Designing a nanobody against a Halomonas tetratrico peptide repeat group 5 domain-containing protein

Target sequence: MRISRTRQTQPKSRKPENIHSDKDIEGILILLIYSGRHEKAEPLFAEARRLLPGVNEDQLNRVAHRFASQLKANGIAW

Starting nanobody, numbered sequentially along the chain: QVQLQESGGGLVQPGGSLRLSCAASGSVDNIVLYGWYRQAPGKQRELVAAITIIDVTYYADSVKGRFTISRDNAKNTVYLQMNSLKPEDTAVYYCTAGKRLEVGAYWGQGTQVTVSS

Computed backbone of the complex, before any changes:
């Protein structure tokens, strides 16, 4: 008789892959702030998504929240 | 700290070309963006071109199609190829570098570009 404890689950690596690093997202956000083309956050983030194909939305939101005070300080309406 | 050194400026006739270089040294691992700004006499600085560490580029409308930004990661160097130069491109050109989680930038000393007959 074979005794097996095969309740082995694979690591939970089935989340959507983060194909962009936080550093990549930061560079894009800074680029868009410096361009001066966006006075409001929604159009800025819409453009960020276009420039980061396949970006994980939770990741983008997390990185963006770290910039929220800097966006306001640079005159971008939130 | 990051140090930026520009080179390649000079005097050129309209329709000519120049290639600017900017070598970065120091704490370069924190850089997420390189840019070129220019400032003509009596005008505010304007962003001319930028490139992220994933090679996403931005160009001001006034230079799109004529200028090309690129980088050589192995040399920590960014370039601005300027073709079809016009007198209105005359300015001091500044290399800039943006670092992680900060909107501020490191700035080079600038290099003069003069486009004149």
């Amino acid at each position: 008789m074979r005794i097996s404890r095969t309740r082995q689950t694979q690591p939970k690596s089935r989340k959507p892959e983060n194909i962009h690093s936080d550093k990549d997202i930061e560079g894009i956000l800074i680029l868009l702030i410096y361009s001066g083309r966006h006075e409001k956050a929604e159009p800025l983030f819409a453009e960020a998504r276009r420039l980061l194909p396949g970006v994980n939305e939770d990741q983008l939101n997390r990185v963006a929240h770290r910039f929220a005070s800097q966006l306001k300080a640079n005159g971008i309406a939130w | 700290q990051v140090q930026l050194q520009e080179s390649g400026g000079g005097l050129v006739q309209p329709g000519g070309s120049l290639r600017l270089s900017c070598a970065a040294s120091g704490s370069v691992d924190n850089i997420v963006l390189y840019g070129w700004y220019r400032q003509a006499p009596g005008k505010q600085r304007e962003l001319v071109a930028a490139i992220t560490i994933i090679d996403v580029t931005y160009y001001a409308d006034s230079v799109k199609g004529r200028f090309t930004i690129s980088r050589d990661n192995a040399k920590n160097t960014v370039y601005l190829q300027m073709n079809s130069l016009k007198p209105e491109d005359t300015a001091v050109y500044y290399c800039t570098a943006g670092k992680r989680l900060e909107v501020g930038a490191y700035w080079g000393q600038g290099t003069q570009v003069t486009v004149s007959s």

All structures and binding effects here are computed estimates that only experiments could confirm.

1. What does Leu101Gly in the binder's CDR3 do? Result: It is predicted to be very harmful. Leucine lies against target Glu26, Arg66 and Phe67, and its backbone hydrogen-bonds to target Gln70. The variant has no reliable pose, perhaps because glycine removes the side chain and loosens the loop.

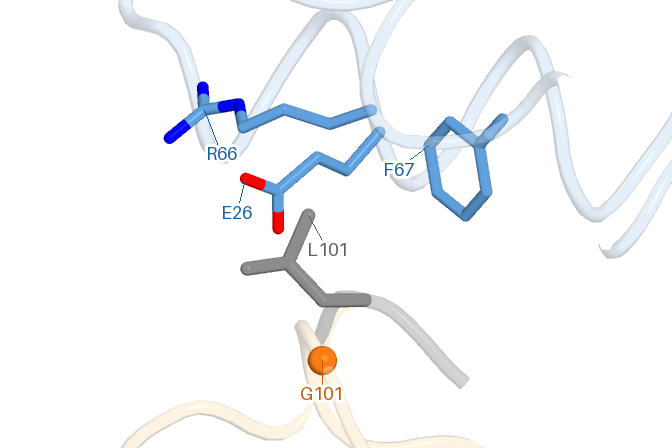
Leu101Gly superposed near target Glu26, Arg66 and Phe67, with the old side chain gray, the new orange and target residues blue. The close-ups each come from a single predicted structure, whose polar contacts are dashed; the text follows the consensus of the predictions, so the two can differ.

2. How does Leu33Trp in CDR1 fare? Result: The variant is less likely to bind, by the model. Leucine meets the hydrophobic target residues Ile30 and Leu31. With tryptophan the binder cannot be placed confidently, suggesting that the ring is too bulky here.

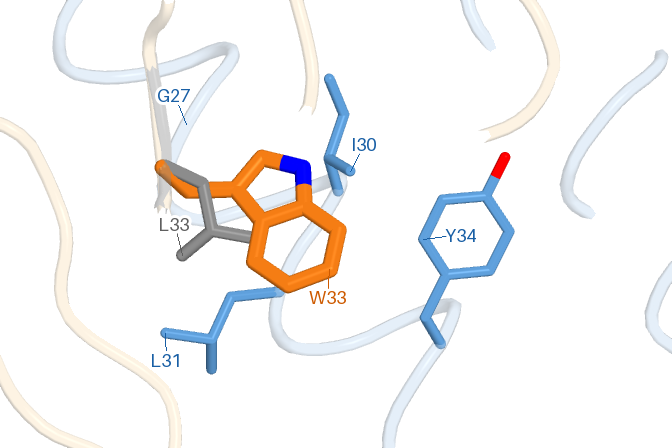
Leu33Trp beside target Ile30, Leu31 and Tyr34.

3. What about Leu101Thr in CDR3? Result: This swap is predicted to be very harmful, and no dependable pose emerges. Short, branched threonine may not reach the target Glu26, Arg66 and Phe67 surface that leucine covers.

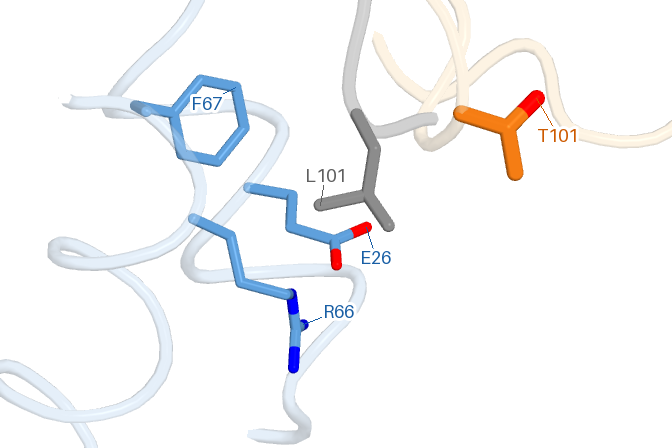
Leu101Thr with target Glu26, Arg66 and Phe67.

4. What follows from Ile31Val in CDR1 plus Ile53Phe in CDR2? Result: By the model, binding becomes far less likely. Binder Ile31 only grazes target Lys23, while Ile53 rests against it. The variant's placement is uncertain, and neither the trimming nor the added ring can be blamed alone.

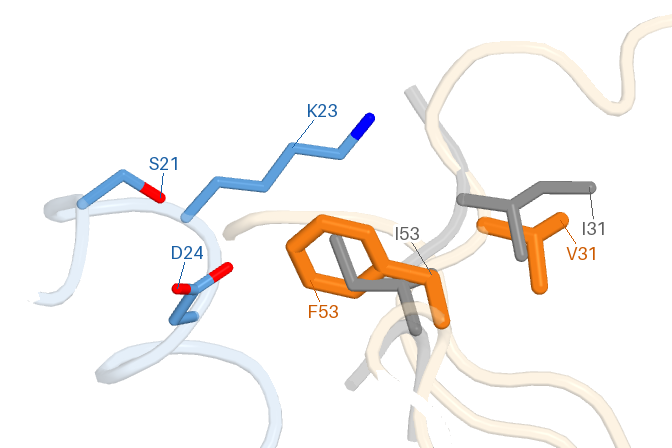
Ile53Phe and Ile31Val near target Ser21, Lys23 and Asp24.

5. How does Tyr58Ile in CDR2 compare? Result: It is predicted to be helpful, and the variant becomes the working design. Tyrosine touches target Leu31, Ser35 and Arg37; isoleucine keeps the first two. A smaller side chain may sit more comfortably, though the contacts alone do not explain the gain.

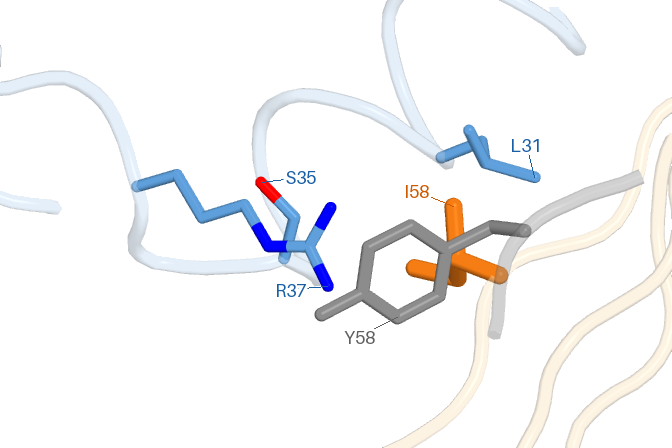
Tyr58Ile beside target Leu31, Ser35 and Arg37.

6. What does Leu101Gly do with binder Ile58 in place? Result: Binding is again far less likely, by the model. Leucine still meets target Glu26, Arg66, Phe67 and Gln70, and glycine leaves no trustworthy pose. The CDR2 change evidently does not compensate.

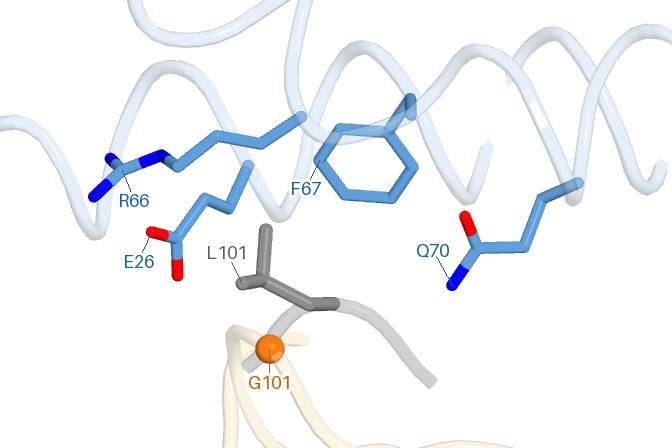
Leu101Gly superposed near target Glu26, Arg66, Phe67 and Gln70.

7. What is the effect of Arg100Leu in CDR3? Result: The swap is predicted to be harmful. Arginine forms a salt bridge with target Glu26, though it also lies near the like-charged target Arg66. Leucine still touches Glu26 but carries no charge, and binder Leu101 loses target Phe67. The bridge seems worth more than the repulsion costs.

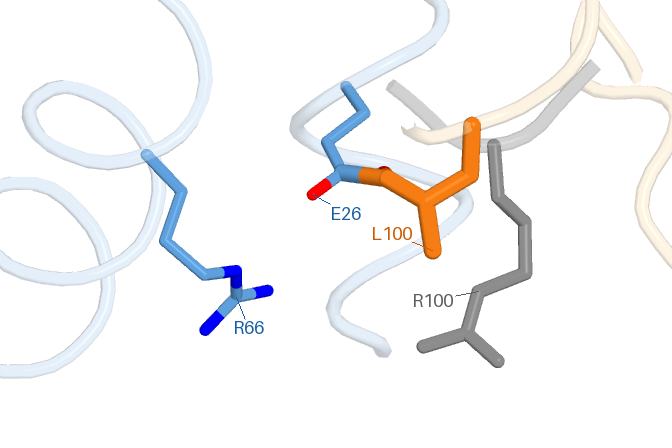
Arg100Leu with target Glu26 and Arg66.

8. How does Val32Glu in CDR1 fare? Result: The model makes this variant far less likely to bind and finds no convincing pose. Valine nestles against target Lys23, Glu26 and Gly27. Glutamate probably brings too much length and charge into a snug spot beside another acid.

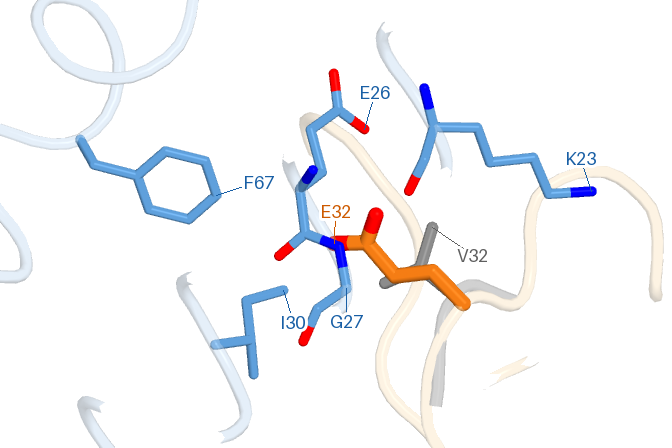
Val32Glu superposed near target Lys23, Glu26 and Gly27.

9. What happens with Val32Trp, Thr52Met and Val103Met, one in each CDR? Result: Together they are predicted to be very harmful. On the target, Val32 contacts Lys23, Glu26 and Gly27; Thr52 contacts Ile28 and Leu31; and Val103 contacts Ile30, Ile33, Tyr34 and Gln70. All three replacements are larger, so crowding may explain the lack of a reliable pose, but no swap is isolated.

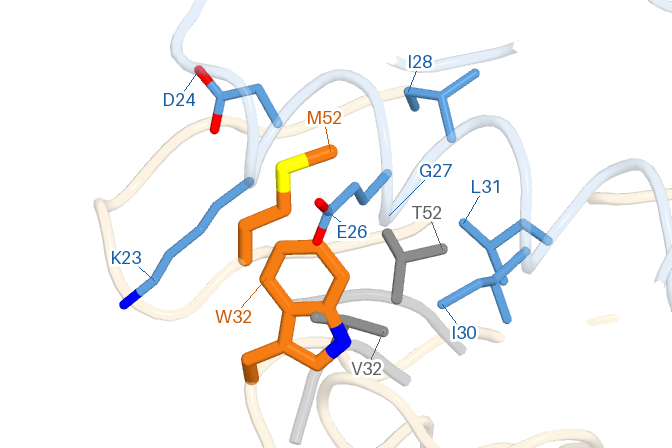
Val32Trp and Thr52Met near target Lys23, Gly27, Ile28 and Leu31.

10. What about Ile58Leu in CDR2 with Val103Ile in CDR3? Result: This variant is more likely to bind, by the model, and becomes the working design. Leu58 keeps target Leu31 and Ser35 and adds Tyr34. Position 103 trades target Ile30, Ile33, Tyr34 and Gln70 for Leu71 and Ile76, while binder Leu101 loses target Arg66. Hydrophobic fit may improve, but the credit belongs to the pair.

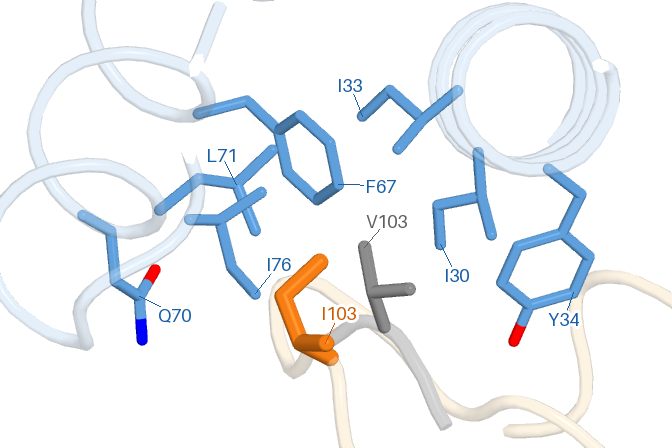
Val103Ile among target Ile30, Tyr34, Leu71 and Ile76.

11. What does Leu101Tyr in CDR3 do? Result: It is predicted to be very harmful. Leucine contacts target Glu26 and Phe67, with a backbone hydrogen bond to Gln70; tyrosine merely brushes target Glu26 and Arg66, suggesting that the ring fits poorly. Binder Tyr59 gains a backbone hydrogen bond and Asp61 a salt bridge to target Arg37, without making up the loss.

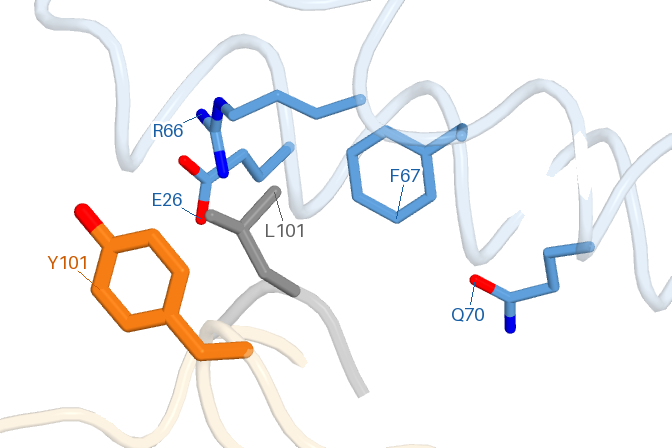
Leu101Tyr with target Glu26, Arg66, Phe67 and Gln70.

12. How does Leu33Thr in CDR1 fare with Thr52Ala and Val56Ile in CDR2? Result: By the model, the variant is much less likely to bind. Thr33 keeps target Ile30 but loses Leu31 and Tyr34, Ala52 hardly reaches target Gly27, Ile28 and Leu31, and Ile56 also loses Leu31. Elsewhere, binder Tyr37, Leu47 and Ala50 gain contacts, while Leu58 loses target Ser35 and Leu101 its hydrogen bond. Thinner packing around target Leu31 is a plausible shared cause.

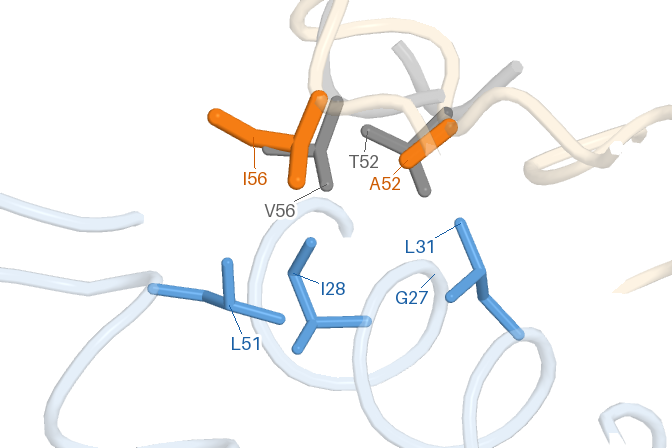
Val56Ile and Thr52Ala beside target Gly27, Ile28, Leu31 and Leu51.

13. What comes of Ile54Leu and Leu58Val in CDR2 plus Ile103Trp in CDR3? Result: The combination is predicted to be very harmful, with no settled pose. On the target, Ile54 covers Asp24 and Ile28; Leu58 covers Leu31, Tyr34 and Ser35; and Ile103 covers Leu71 and Ile76. Tryptophan is the largest change in size, but any of the three could be responsible.

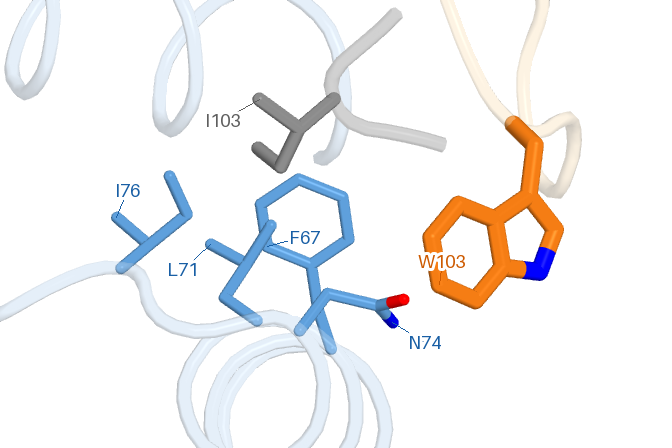
Ile103Trp superposed near target Phe67, Leu71 and Ile76.

14. What about Val56Glu and Thr57Tyr in CDR2? Result: Binding is far less likely, by the model, and the pose is uncertain. Val56 sits among target Ile28, Leu31 and Leu51, whereas Thr57 only skims target Leu31. Burying a charge in that hydrophobic patch is probably costly, although the tyrosine may contribute.

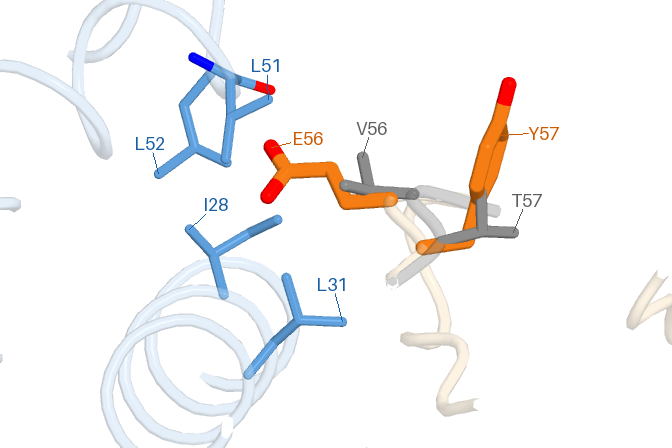
Val56Glu and Thr57Tyr superposed near target Ile28, Leu31 and Leu51.

15. What does Gly98Asn in CDR3 do? Result: The swap is predicted to be helpful and joins the working design. Glycine makes no consistent target contact. Asparagine reaches target Ile30 and hydrogen-bonds to target Tyr34, so a modest polar side chain appears to use vacant space.

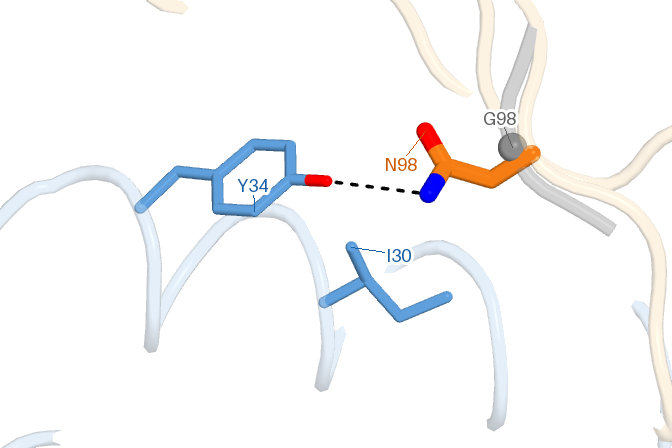
Gly98Asn superposed beside target Ile30 and Tyr34.

16. How does Leu101Tyr fare alongside binder Asn98? Result: It is predicted to be very harmful here too. Leucine now only grazes target Arg66, while tyrosine lies against target Gln70 and Asn74. Binder Asn98 gains packing against target Tyr34 as framework Leu47 loses it. The ring may shift the binder, but these contacts do not account for so large a drop.

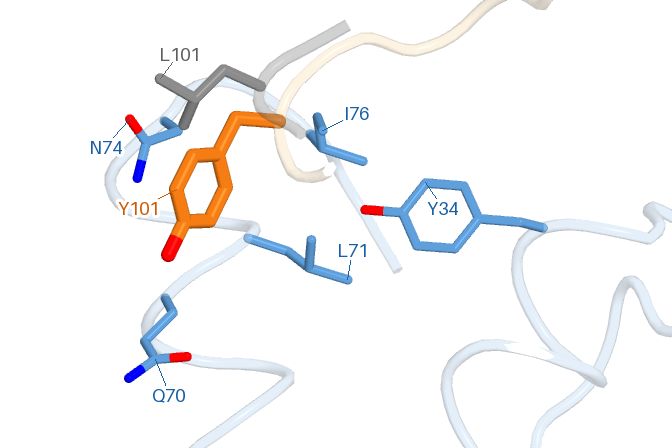
Leu101Tyr superposed near target Gln70, Leu71 and Asn74.

17. What is the effect of Asp29Ser in CDR1? Result: It is predicted to be harmless, with no clear gain, so the working design keeps Asp29. Both residues hydrogen-bond to target Lys23 through the backbone, which may be why the side chain matters little.

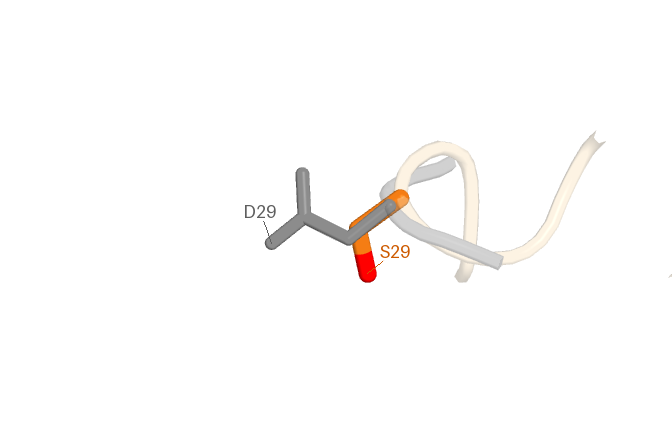
Asp29Ser, with no target residue close enough to be drawn.

18. What follows from Val28Thr, Leu58Asp and Leu101Arg, one in each CDR? Result: The variant is more likely to bind, by the model, and becomes the working design. Binder position 28 has no consistent contact either way. Asp58 gives up target Met1, Ile3, Tyr34 and Ser35, keeps Leu31 and forms a salt bridge with Arg37. Arg101 leans on target Arg66 despite their like charges, while binder Leu33, Ile53 and Val56 lose some packing. The new bridge is a plausible benefit, but no swap is tested alone.

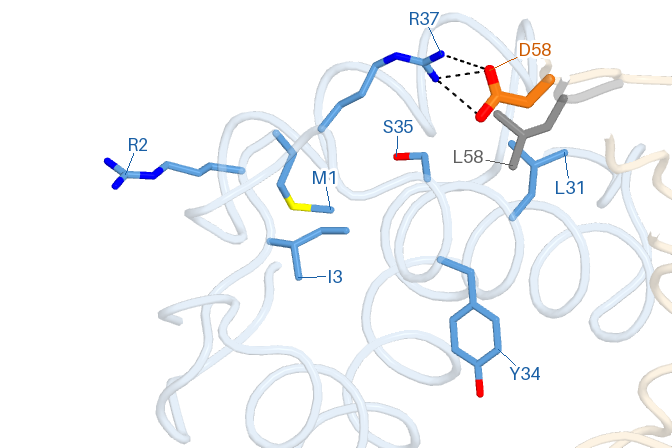
Leu58Asp with target Leu31, Tyr34, Ser35 and Arg37.

19. What about Ile54Tyr in CDR2 with Asn98Tyr and Arg100Glu in CDR3? Result: The set is predicted to be very harmful. Tyr54 keeps target Asp24 but loses Ile28, and Tyr98 touches target Tyr34 as well as Ile30. Glu100 replaces the salt bridge to target Glu26 with a like-charge approach. That reversal fits the decline seen with Arg100Leu, though the tyrosines may share the blame.

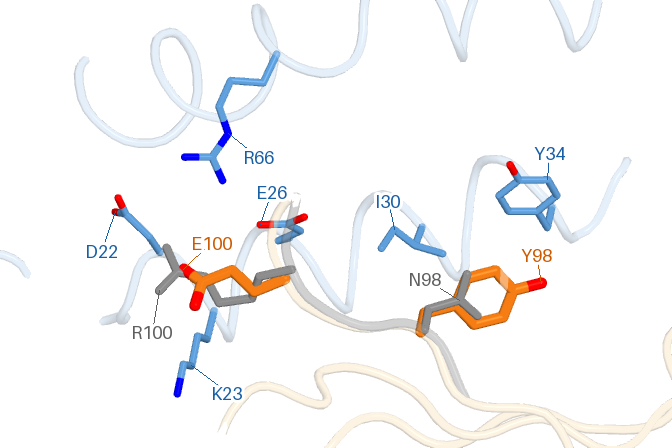
Arg100Glu and Asn98Tyr near target Lys23, Glu26, Ile30 and Tyr34.

The best design overall is variant 18, carrying Val28Thr, Tyr58Asp, Gly98Asn, Leu101Arg and Val103Ile relative to the start. Its modelled interface is confident, and by the model it is far more likely to bind than the starting nanobody.

Final sequence: QVQLQESGGGLVQPGGSLRLSCAASGSTDNIVLYGWYRQAPGKQRELVAAITIIDVTDYADSVKGRFTISRDNAKNTVYLQMNSLKPEDTAVYYCTANKRREIGAYWGQGTQVTVSS

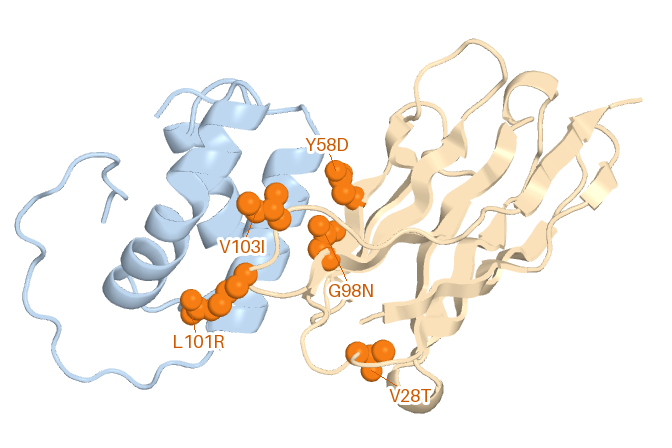
The final complex, with the target pale blue, the binder pale orange and side chains that differ from the start as orange spheres.

What does this target want from a binder? The predictions favor close, moderately sized packing along its helical face of Gly27, Ile28, Ile30, Leu31 and Tyr34. The binder supplies this through Val32, Leu33, Thr52, Ile54, Val56 and framework Leu47, with Asn98 adding a small polar side chain beside target Ile30. Around that core, they favor complementary charges: binder Arg100 for target Glu26, and binder Asp58 and Asp61 for target Arg37. Position 58 also accepts isoleucine or leucine, and position 29 tolerates serine.

At binder position 101, the predictions favor a long, non-aromatic side chain, either leucine or, with its accompanying swaps, arginine. They argue against glycine, threonine or tyrosine there, tryptophan at 33, glutamate at 32 and losing the positive charge at 100. Evidence from combined swaps also cautions, less firmly, against charge at 56 and against shrinking or greatly enlarging the side chains that cover target Leu31.